Researcher: The target is a putative alcohol dehydrogenase from Bacteroides, possibly just one domain: MDTILLARFQSDYRANLLCSVLKNEGIESFKRNENSATVLAGLPGFEIEVYVFDKDYERAKEIYAEGFPDAAQ

The starting antibody Fv is: VH: EVQLVESGGGLVKPGGSLKLSCAASGFTFSDYGMSWVRQSPEKRLEWVATISRVRSRQYYPDSVKGRFTISRDNAKNTLYLQMSSLRSDDTAIYYCTRIDFFFLADDYWGQGTILTVSS VL: DIVVTQSPKFMSTSAGDRVSITCKARQDTNGFLNWYQQKPGQSPKLLIYRASERNTGVPDRFTGSGSGTDFTLTISSVQSEDVADYFCQQMTLRSATFGAGTKLELK

Predicted structure:
Amino acid sequence: MDTILLARFQSDYRANLLCSVLKNEGIESFKRNENSATVLAGLPGFEIEVYVFDKDYERAKEIYAEGFPDAAQ
Amino acid sequence: EVQLVESGGGLVKPGGSLKLSCAASGFTFSDYGMSWVRQSPEKRLEWVATISRVRSRQYYPDSVKGRFTISRDNAKNTLYLQMSSLRSDDTAIYYCTRIDFFFLADDYWGQGTILTVSS
Amino acid sequence: DIVVTQSPKFMSTSAGDRVSITCKARQDTNGFLNWYQQKPGQSPKLLIYRASERNTGVPDRFTGSGSGTDFTLTISSVQSEDVADYFCQQMTLRSATFGAGTKLELK
Repeated sequence: MDTILLARFQSDYRANLLCSVLKNEGIESFKRNENSATVLAGLPGFEIEVYVFDKDYERAKEIYAEGFPDAAQ
Repeated sequence: EVQLVESGGGLVKPGGSLKLSCAASGFTFSDYGMSWVRQSPEKRLEWVATISRVRSRQYYPDSVKGRFTISRDNAKNTLYLQMSSLRSDDTAIYYCTRIDFFFLADDYWGQGTILTVSS
Repeated sequence: DIVVTQSPKFMSTSAGDRVSITCKARQDTNGFLNWYQQKPGQSPKLLIYRASERNTGVPDRFTGSGSGTDFTLTISSVQSEDVADYFCQQMTLRSATFGAGTKLELK
């Protein structure tokens, strides 16, 4: 069963909210924390990735677009 | 200051039709899903329709499915409920609500507009 | 649609008392259980979302608790302005179901 990247966030809070909404709609999701090399300003960077199964991807995209209108363009 | 103002309620005979409107202000209307919720004379609350922010999805309970149609005009900041085949048990106060996606709750409610379905 | 059962239907209490209202869902709500307050002659207002989060401007005396199927709204010290009907709500992106309501009165 393959997974597809649904969304990236710089905030664990927003990633967790998306995952909670997906779960409420019966869609499993998976988070992956990925460090970014954003040390130019001396600040650590995070990129939190949210994955879903291939079978859920089209509906998960619609849910993501409902909550994050600018990012889903 | 978020404001939702319903209008269009009235007295209708059974089998009749009526269209409600809700004027929204104080927020970016196109960023939010919207709902209609009604309150019976017995004060029971019932959700009757939801529309996604970009109008791609509309949802209804079985009690009104096929008779009610939710729509929105994002350019006019207005939500609508077209009702047909009205019955006496559709008599209620109809509230327009805003949905906060991150809460998943009806975070703002209008003052309501009254529909009476009576012979 | 997840049916929710709210109790009690009526509650008569004294100012300063602690009161609790319960809401029981037939199925796991995944934490999406909300509480609304409706004062006489007014529209409902959101008090608590996601079981335990207070909405902006809601006094600290209102506390939501519970998980899964069993939820409680607690008012730690009832004030005269808390006279209202209270409703729980289970919500998804596709539907919503309200409890039958609880009327809170002062003696």

Where do they meet?

Modeller: On a mostly helical surface, with hydrophobic target residues L17, V21, I63 and F68, polar N24, and acidic E25, E62 and E66. Numbering is sequential along each chain. All structures and binding outcomes here are computed predictions, not measurements.

Researcher: What happens with VL F32Y/M91Q?

Modeller: It scores far below the starting design, our reference. In CDR-L1, F32 rests against target S20, V21 and N24, while the M91 backbone in CDR-L3 hydrogen-bonds to N24. The variant has no reliable pose, so any crowding by the tyrosine hydroxyl is conjecture.

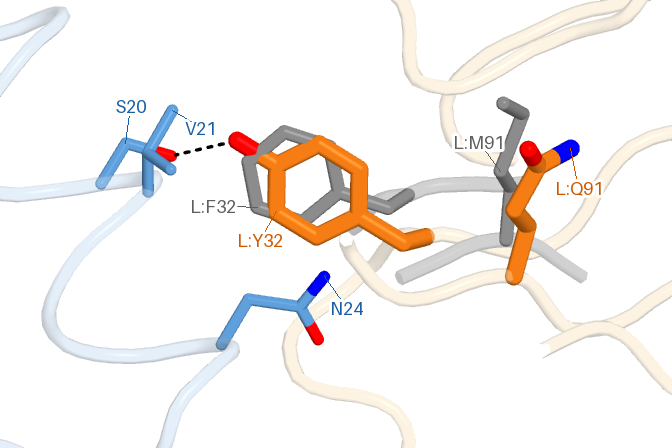
VL F32Y/M91Q near target S20, V21 and N24, with old side chains gray, new ones orange and target residues blue. Only one of the repeated predictions is pictured each time, with dashes for its possible hydrogen bonds; a bond that most other predictions lack is treated as absent in the text.

Researcher: And VH R57H with VL N30Q?

Modeller: That is predicted to impair binding. VH R57 in CDR-H2 forms a salt bridge with target E62, and VL N30 in CDR-L1 hydrogen-bonds to N24. The new pose is uncertain, but a shorter, mostly neutral histidine is unlikely to preserve the salt bridge.

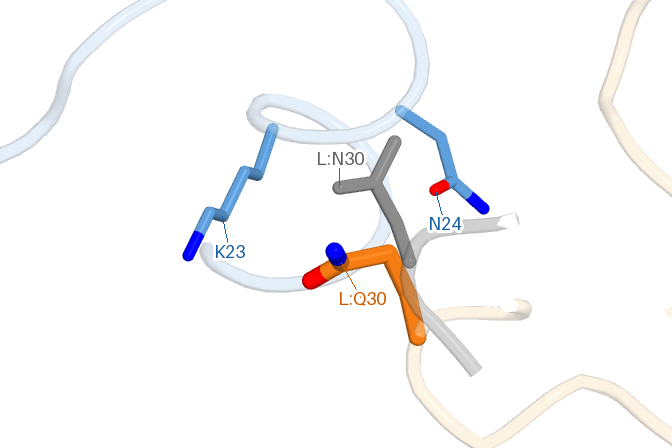
VL N30Q beside target K23 and N24.

Researcher: How about VH S52K with VL N30G/T92H?

Modeller: This round scores below the reference. VH K52 lies against target E66, which serine only grazes, and VL H92 adds a hydrogen bond to N24. However, VL G30 gives up asparagine's contacts with K23 and N24, which may outweigh those gains.

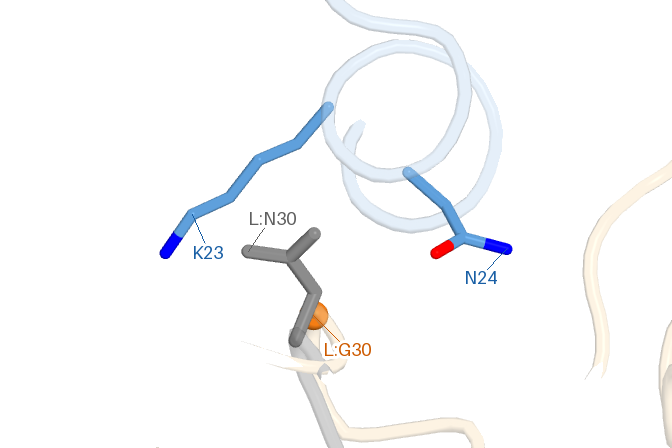
VL N30G beside target K23 and N24.

Researcher: What does VL R50S/L93F/R94G do?

Modeller: It is predicted to be strongly deleterious. In the reference, VL R50 touches target L17, L93 nestles against V21, E25 and I63, and R94 pairs with E25. No dependable pose emerges, though glycine cannot supply that charge and phenylalanine may be too bulky.

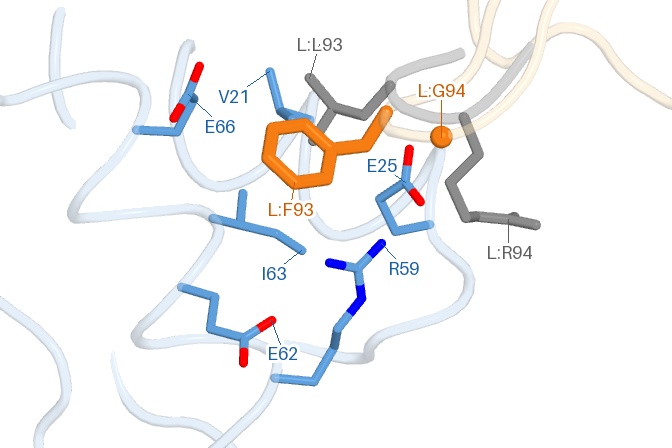
VL L93F/R94G with target V21, E25, R59, E62, I63 and E66.

Researcher: And VH F101Y with VL L93S?

Modeller: It scores far below the reference. VH F101, in CDR-H3, shares target V21 and I63 with VL L93 and also covers E66 and G67. The variant cannot be placed confidently; making both side chains more polar plausibly suits this hydrophobic patch poorly.

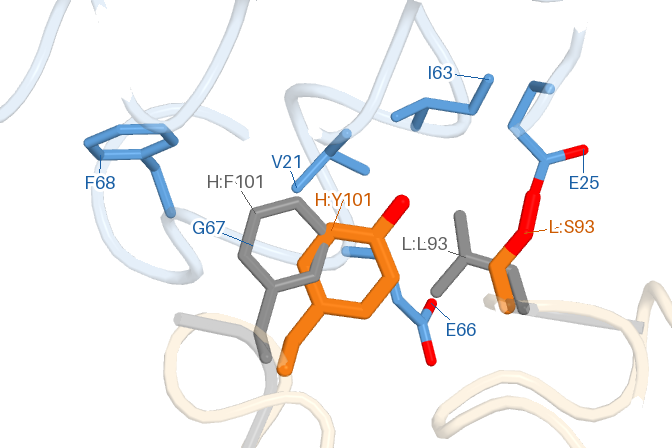
VH F101Y and VL L93S with target V21, E25, I63, E66, G67 and F68.

Researcher: What about VL N30G/L93I?

Modeller: The pair is predicted to impair binding. Isoleucine keeps leucine's packing and its backbone hydrogen bond to target E25, whereas glycine loses hold of K23 and N24. That suggests a cost from N30G, although neither swap appears alone.

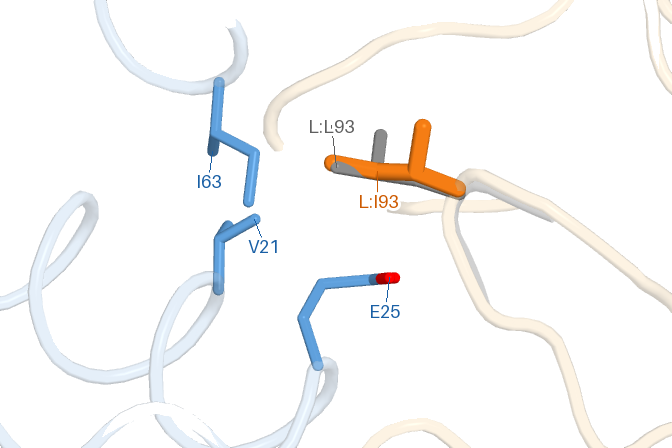
VL L93I against target V21, E25 and I63.

Researcher: How does VH D31E/R53L with VL R50K fare?

Modeller: It scores far below the reference. VH D31 touches target P69, VL R50 touches L17, and VH R53 hydrogen-bonds to the backbone of A65 and E66. Leucine's side chain cannot donate such bonds, a possible cause, but the new pose is unresolved.

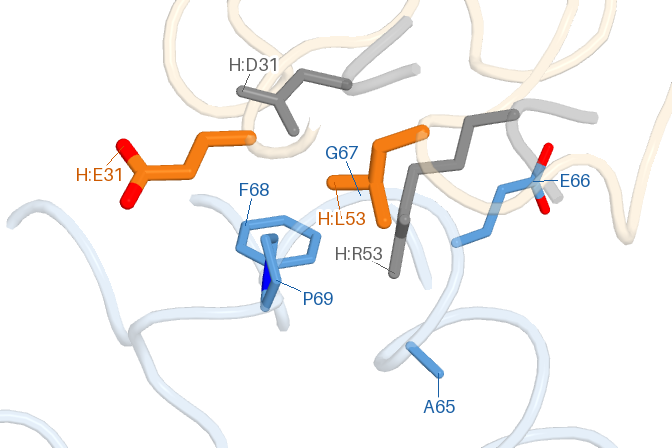
VH D31E/R53L near target A65, E66, G67, F68 and P69.

Researcher: And VH G33R/S52T?

Modeller: This is predicted to be beneficial and becomes the reference. Both original residues only brush target E66. Now R33 in CDR-H1 forms a salt bridge with it and T52 in CDR-H2 sits against it, so charge pairing and closer fit may both contribute. VH F102 also gains target V21, while VL N30 lets go of N24.

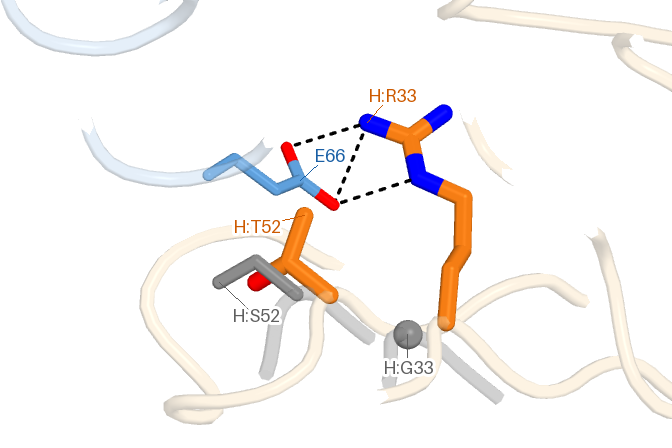
VH G33R/S52T beside target E66.

Researcher: From there, what about VH Y59R/F102W/L104F?

Modeller: It scores far below the new reference. The arginine at VH 59 sits near the target's own R59, probably repelling it. In CDR-H3, W102 gains a hydrogen bond to the target's G67 backbone but loses V21, and F104 only skims N24, where leucine packs. Larger rings seem to fit no better.

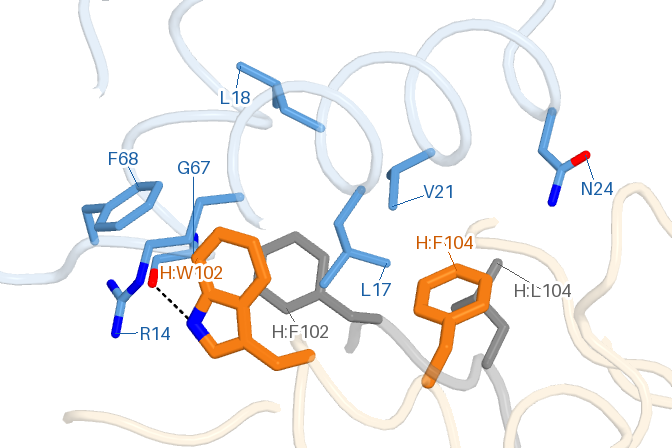
VH F102W/L104F with target R14, L17, L18, V21, N24, G67 and F68.

Researcher: What comes of VL R50Q/L93N?

Modeller: Binding is predicted to be sharply impaired. VL R50 has only glancing contacts in this reference, whereas L93 still lies against target V21, E25 and I63. A polar amide beside that valine and isoleucine is the likelier problem, though no trustworthy pose confirms it.

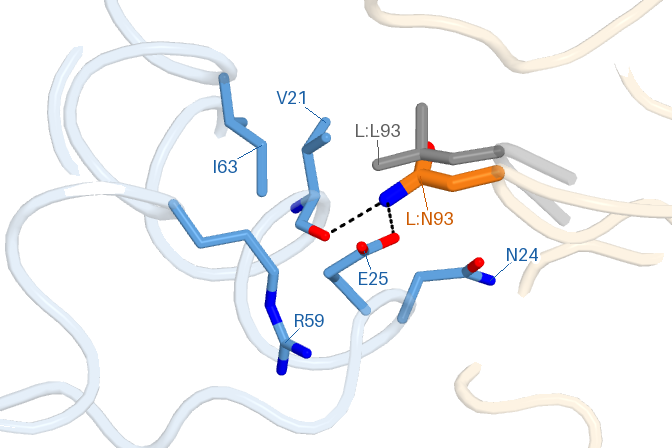
VL L93N with target V21, N24, E25, R59 and I63.

Researcher: And VH F102W with VL L93D?

Modeller: That is predicted to be strongly deleterious, with no settled pose. VH F102 fits against target L17, V21, G67 and F68, where tryptophan may be oversized. Aspartate at VL 93 would put negative charge beside hydrophobic I63 and acidic E25.

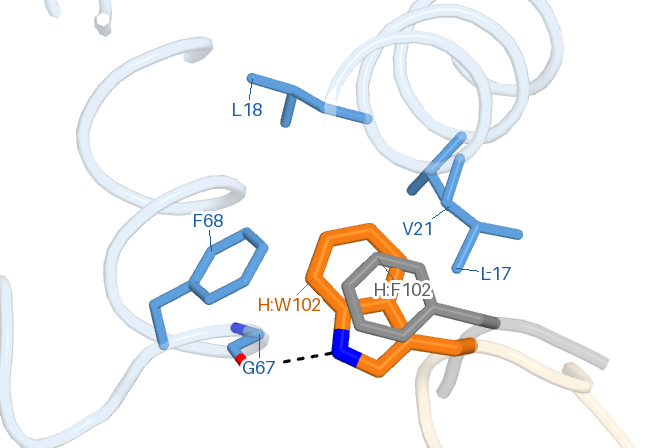
VH F102W with target L17, L18, V21, G67 and F68.

Researcher: What about VH V54T/D100A with VL N30L?

Modeller: It scores above the reference and replaces it. Neither VH position holds a lasting target contact, before or after. VL L30 touches target K23 as asparagine does, and the N24 hydrogen bond is already gone from this position. VH D31 gains packing on P69 and VL F32 on V21, but the contacts do not show which swap helps.

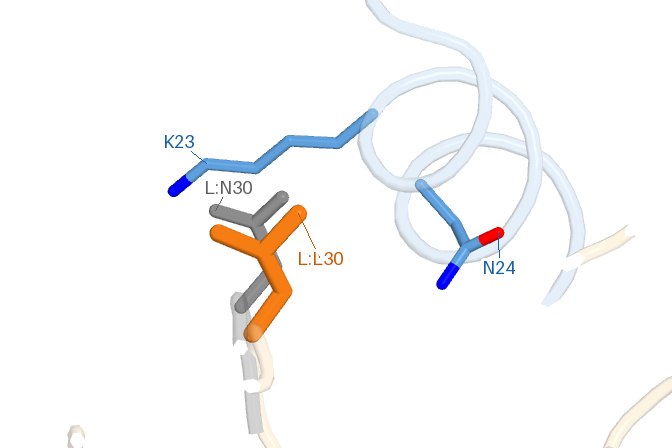
VL N30L beside target K23 and N24.

Researcher: How does VH R33Y/R53N turn out?

Modeller: It is predicted to impair binding severely. Y33 trades the salt bridge with target E66 for a hydrogen bond. N53 bonds to the E66 backbone but loses arginine's reach to A65 and P69. This acidic stretch appears to prefer long, positive side chains.

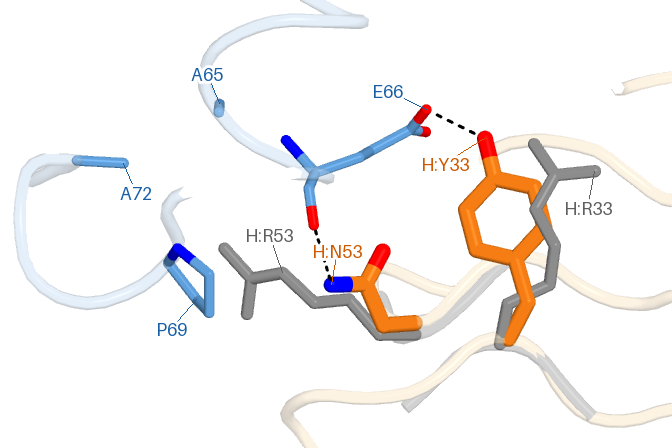
VH R33Y/R53N with target A65, E66, P69 and A72.

Researcher: And VH F102Y with VL F32S/T92Y?

Modeller: This round scores far below the reference and yields no credible pose. VH 102 gains a hydroxyl in hydrophobic surroundings, VL 32 loses the ring covering target S20, V21 and N24, and VL 92, at the edge of N24, grows bulkier. Any of these could contribute.

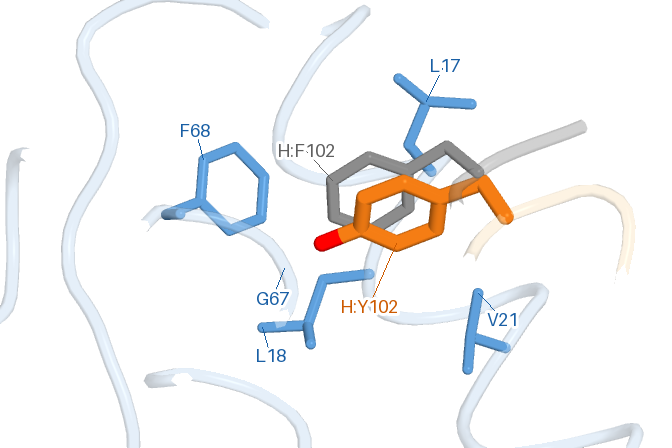
VH F102Y with target L17, L18, V21, G67 and F68.

Researcher: What of VH A105T with VL L33I/M91Q?

Modeller: It is predicted to improve binding and is carried forward. VH 105 and VL 33 make no sustained target contact, and VL 91 just grazes N24 either way. VH F102 gains target L18 and VH F103 gains L17, while VH F101 and VL L93 lose V21, suggesting an indirect loop adjustment. M91Q also appears in the first round, so its effect may depend on context, or F32Y may explain that drop.

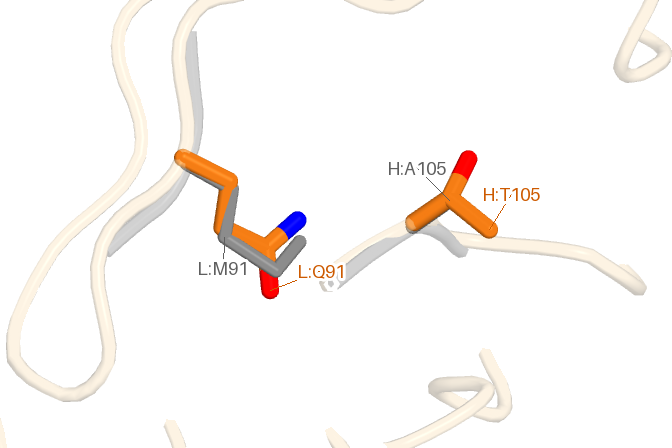
VL M91Q and VH A105T, with no target residue close enough to draw.

Researcher: And VH R57Q/F101A with VL R94T?

Modeller: The predicted effect is strongly deleterious. These swaps remove the charges that pair with target E62 and E25, along with the ring covering I63, E66 and G67. The pose is indeterminate, and any relief of repulsion from target R59 apparently fails to compensate.

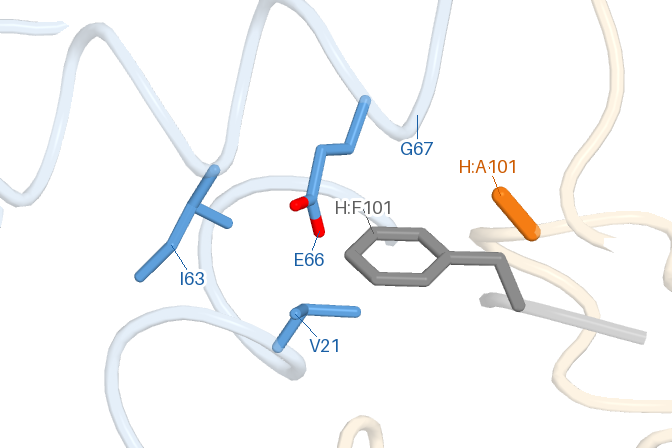
VH F101A with target V21, I63, E66 and G67.

Researcher: Which design is best overall?

Modeller: The one combining VH G33R/S52T/V54T/D100A/A105T with VL N30L/L33I/M91Q. It scores far above the start and has a confidently modelled interface: VH: EVQLVESGGGLVKPGGSLKLSCAASGFTFSDYRMSWVRQSPEKRLEWVATITRTRSRQYYPDSVKGRFTISRDNAKNTLYLQMSSLRSDDTAIYYCTRIAFFFLTDDYWGQGTILTVSS VL: DIVVTQSPKFMSTSAGDRVSITCKARQDTLGFINWYQQKPGQSPKLLIYRASERNTGVPDRFTGSGSGTDFTLTISSVQSEDVADYFCQQQTLRSATFGAGTKLELK

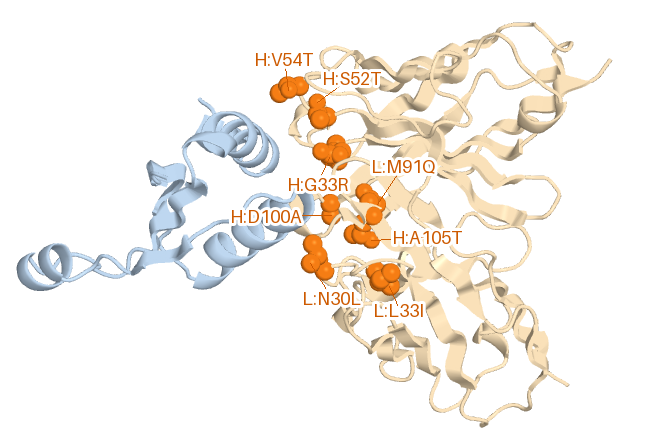
The whole final complex, with the target pale blue, the binder pale orange and side chains that differ from the start as orange spheres.

Researcher: So what does this target want from a binder?

Modeller: The predictions favor a hydrophobic center flanked by arginines. Phenylalanines at VH 101, 102 and 103 cover target L17, L18, V21, I63, G67 and F68, with leucine at VL 93 also meeting I63. VL F32 and VH L104 rest against target N24, and VL L30 against K23. Arginines at VH 33, VH 57 and VL 94 pair with target E66, E62 and E25 respectively, while VH R53 bonds to the backbone near E66 and VH T52 packs alongside.

The predictions disfavor removing those arginines, enlarging the central side chains or making them polar, placing glycine at VL 30, and adding positive charge near target R59. Because the swaps come in groups, these preferences are inferences for any single position.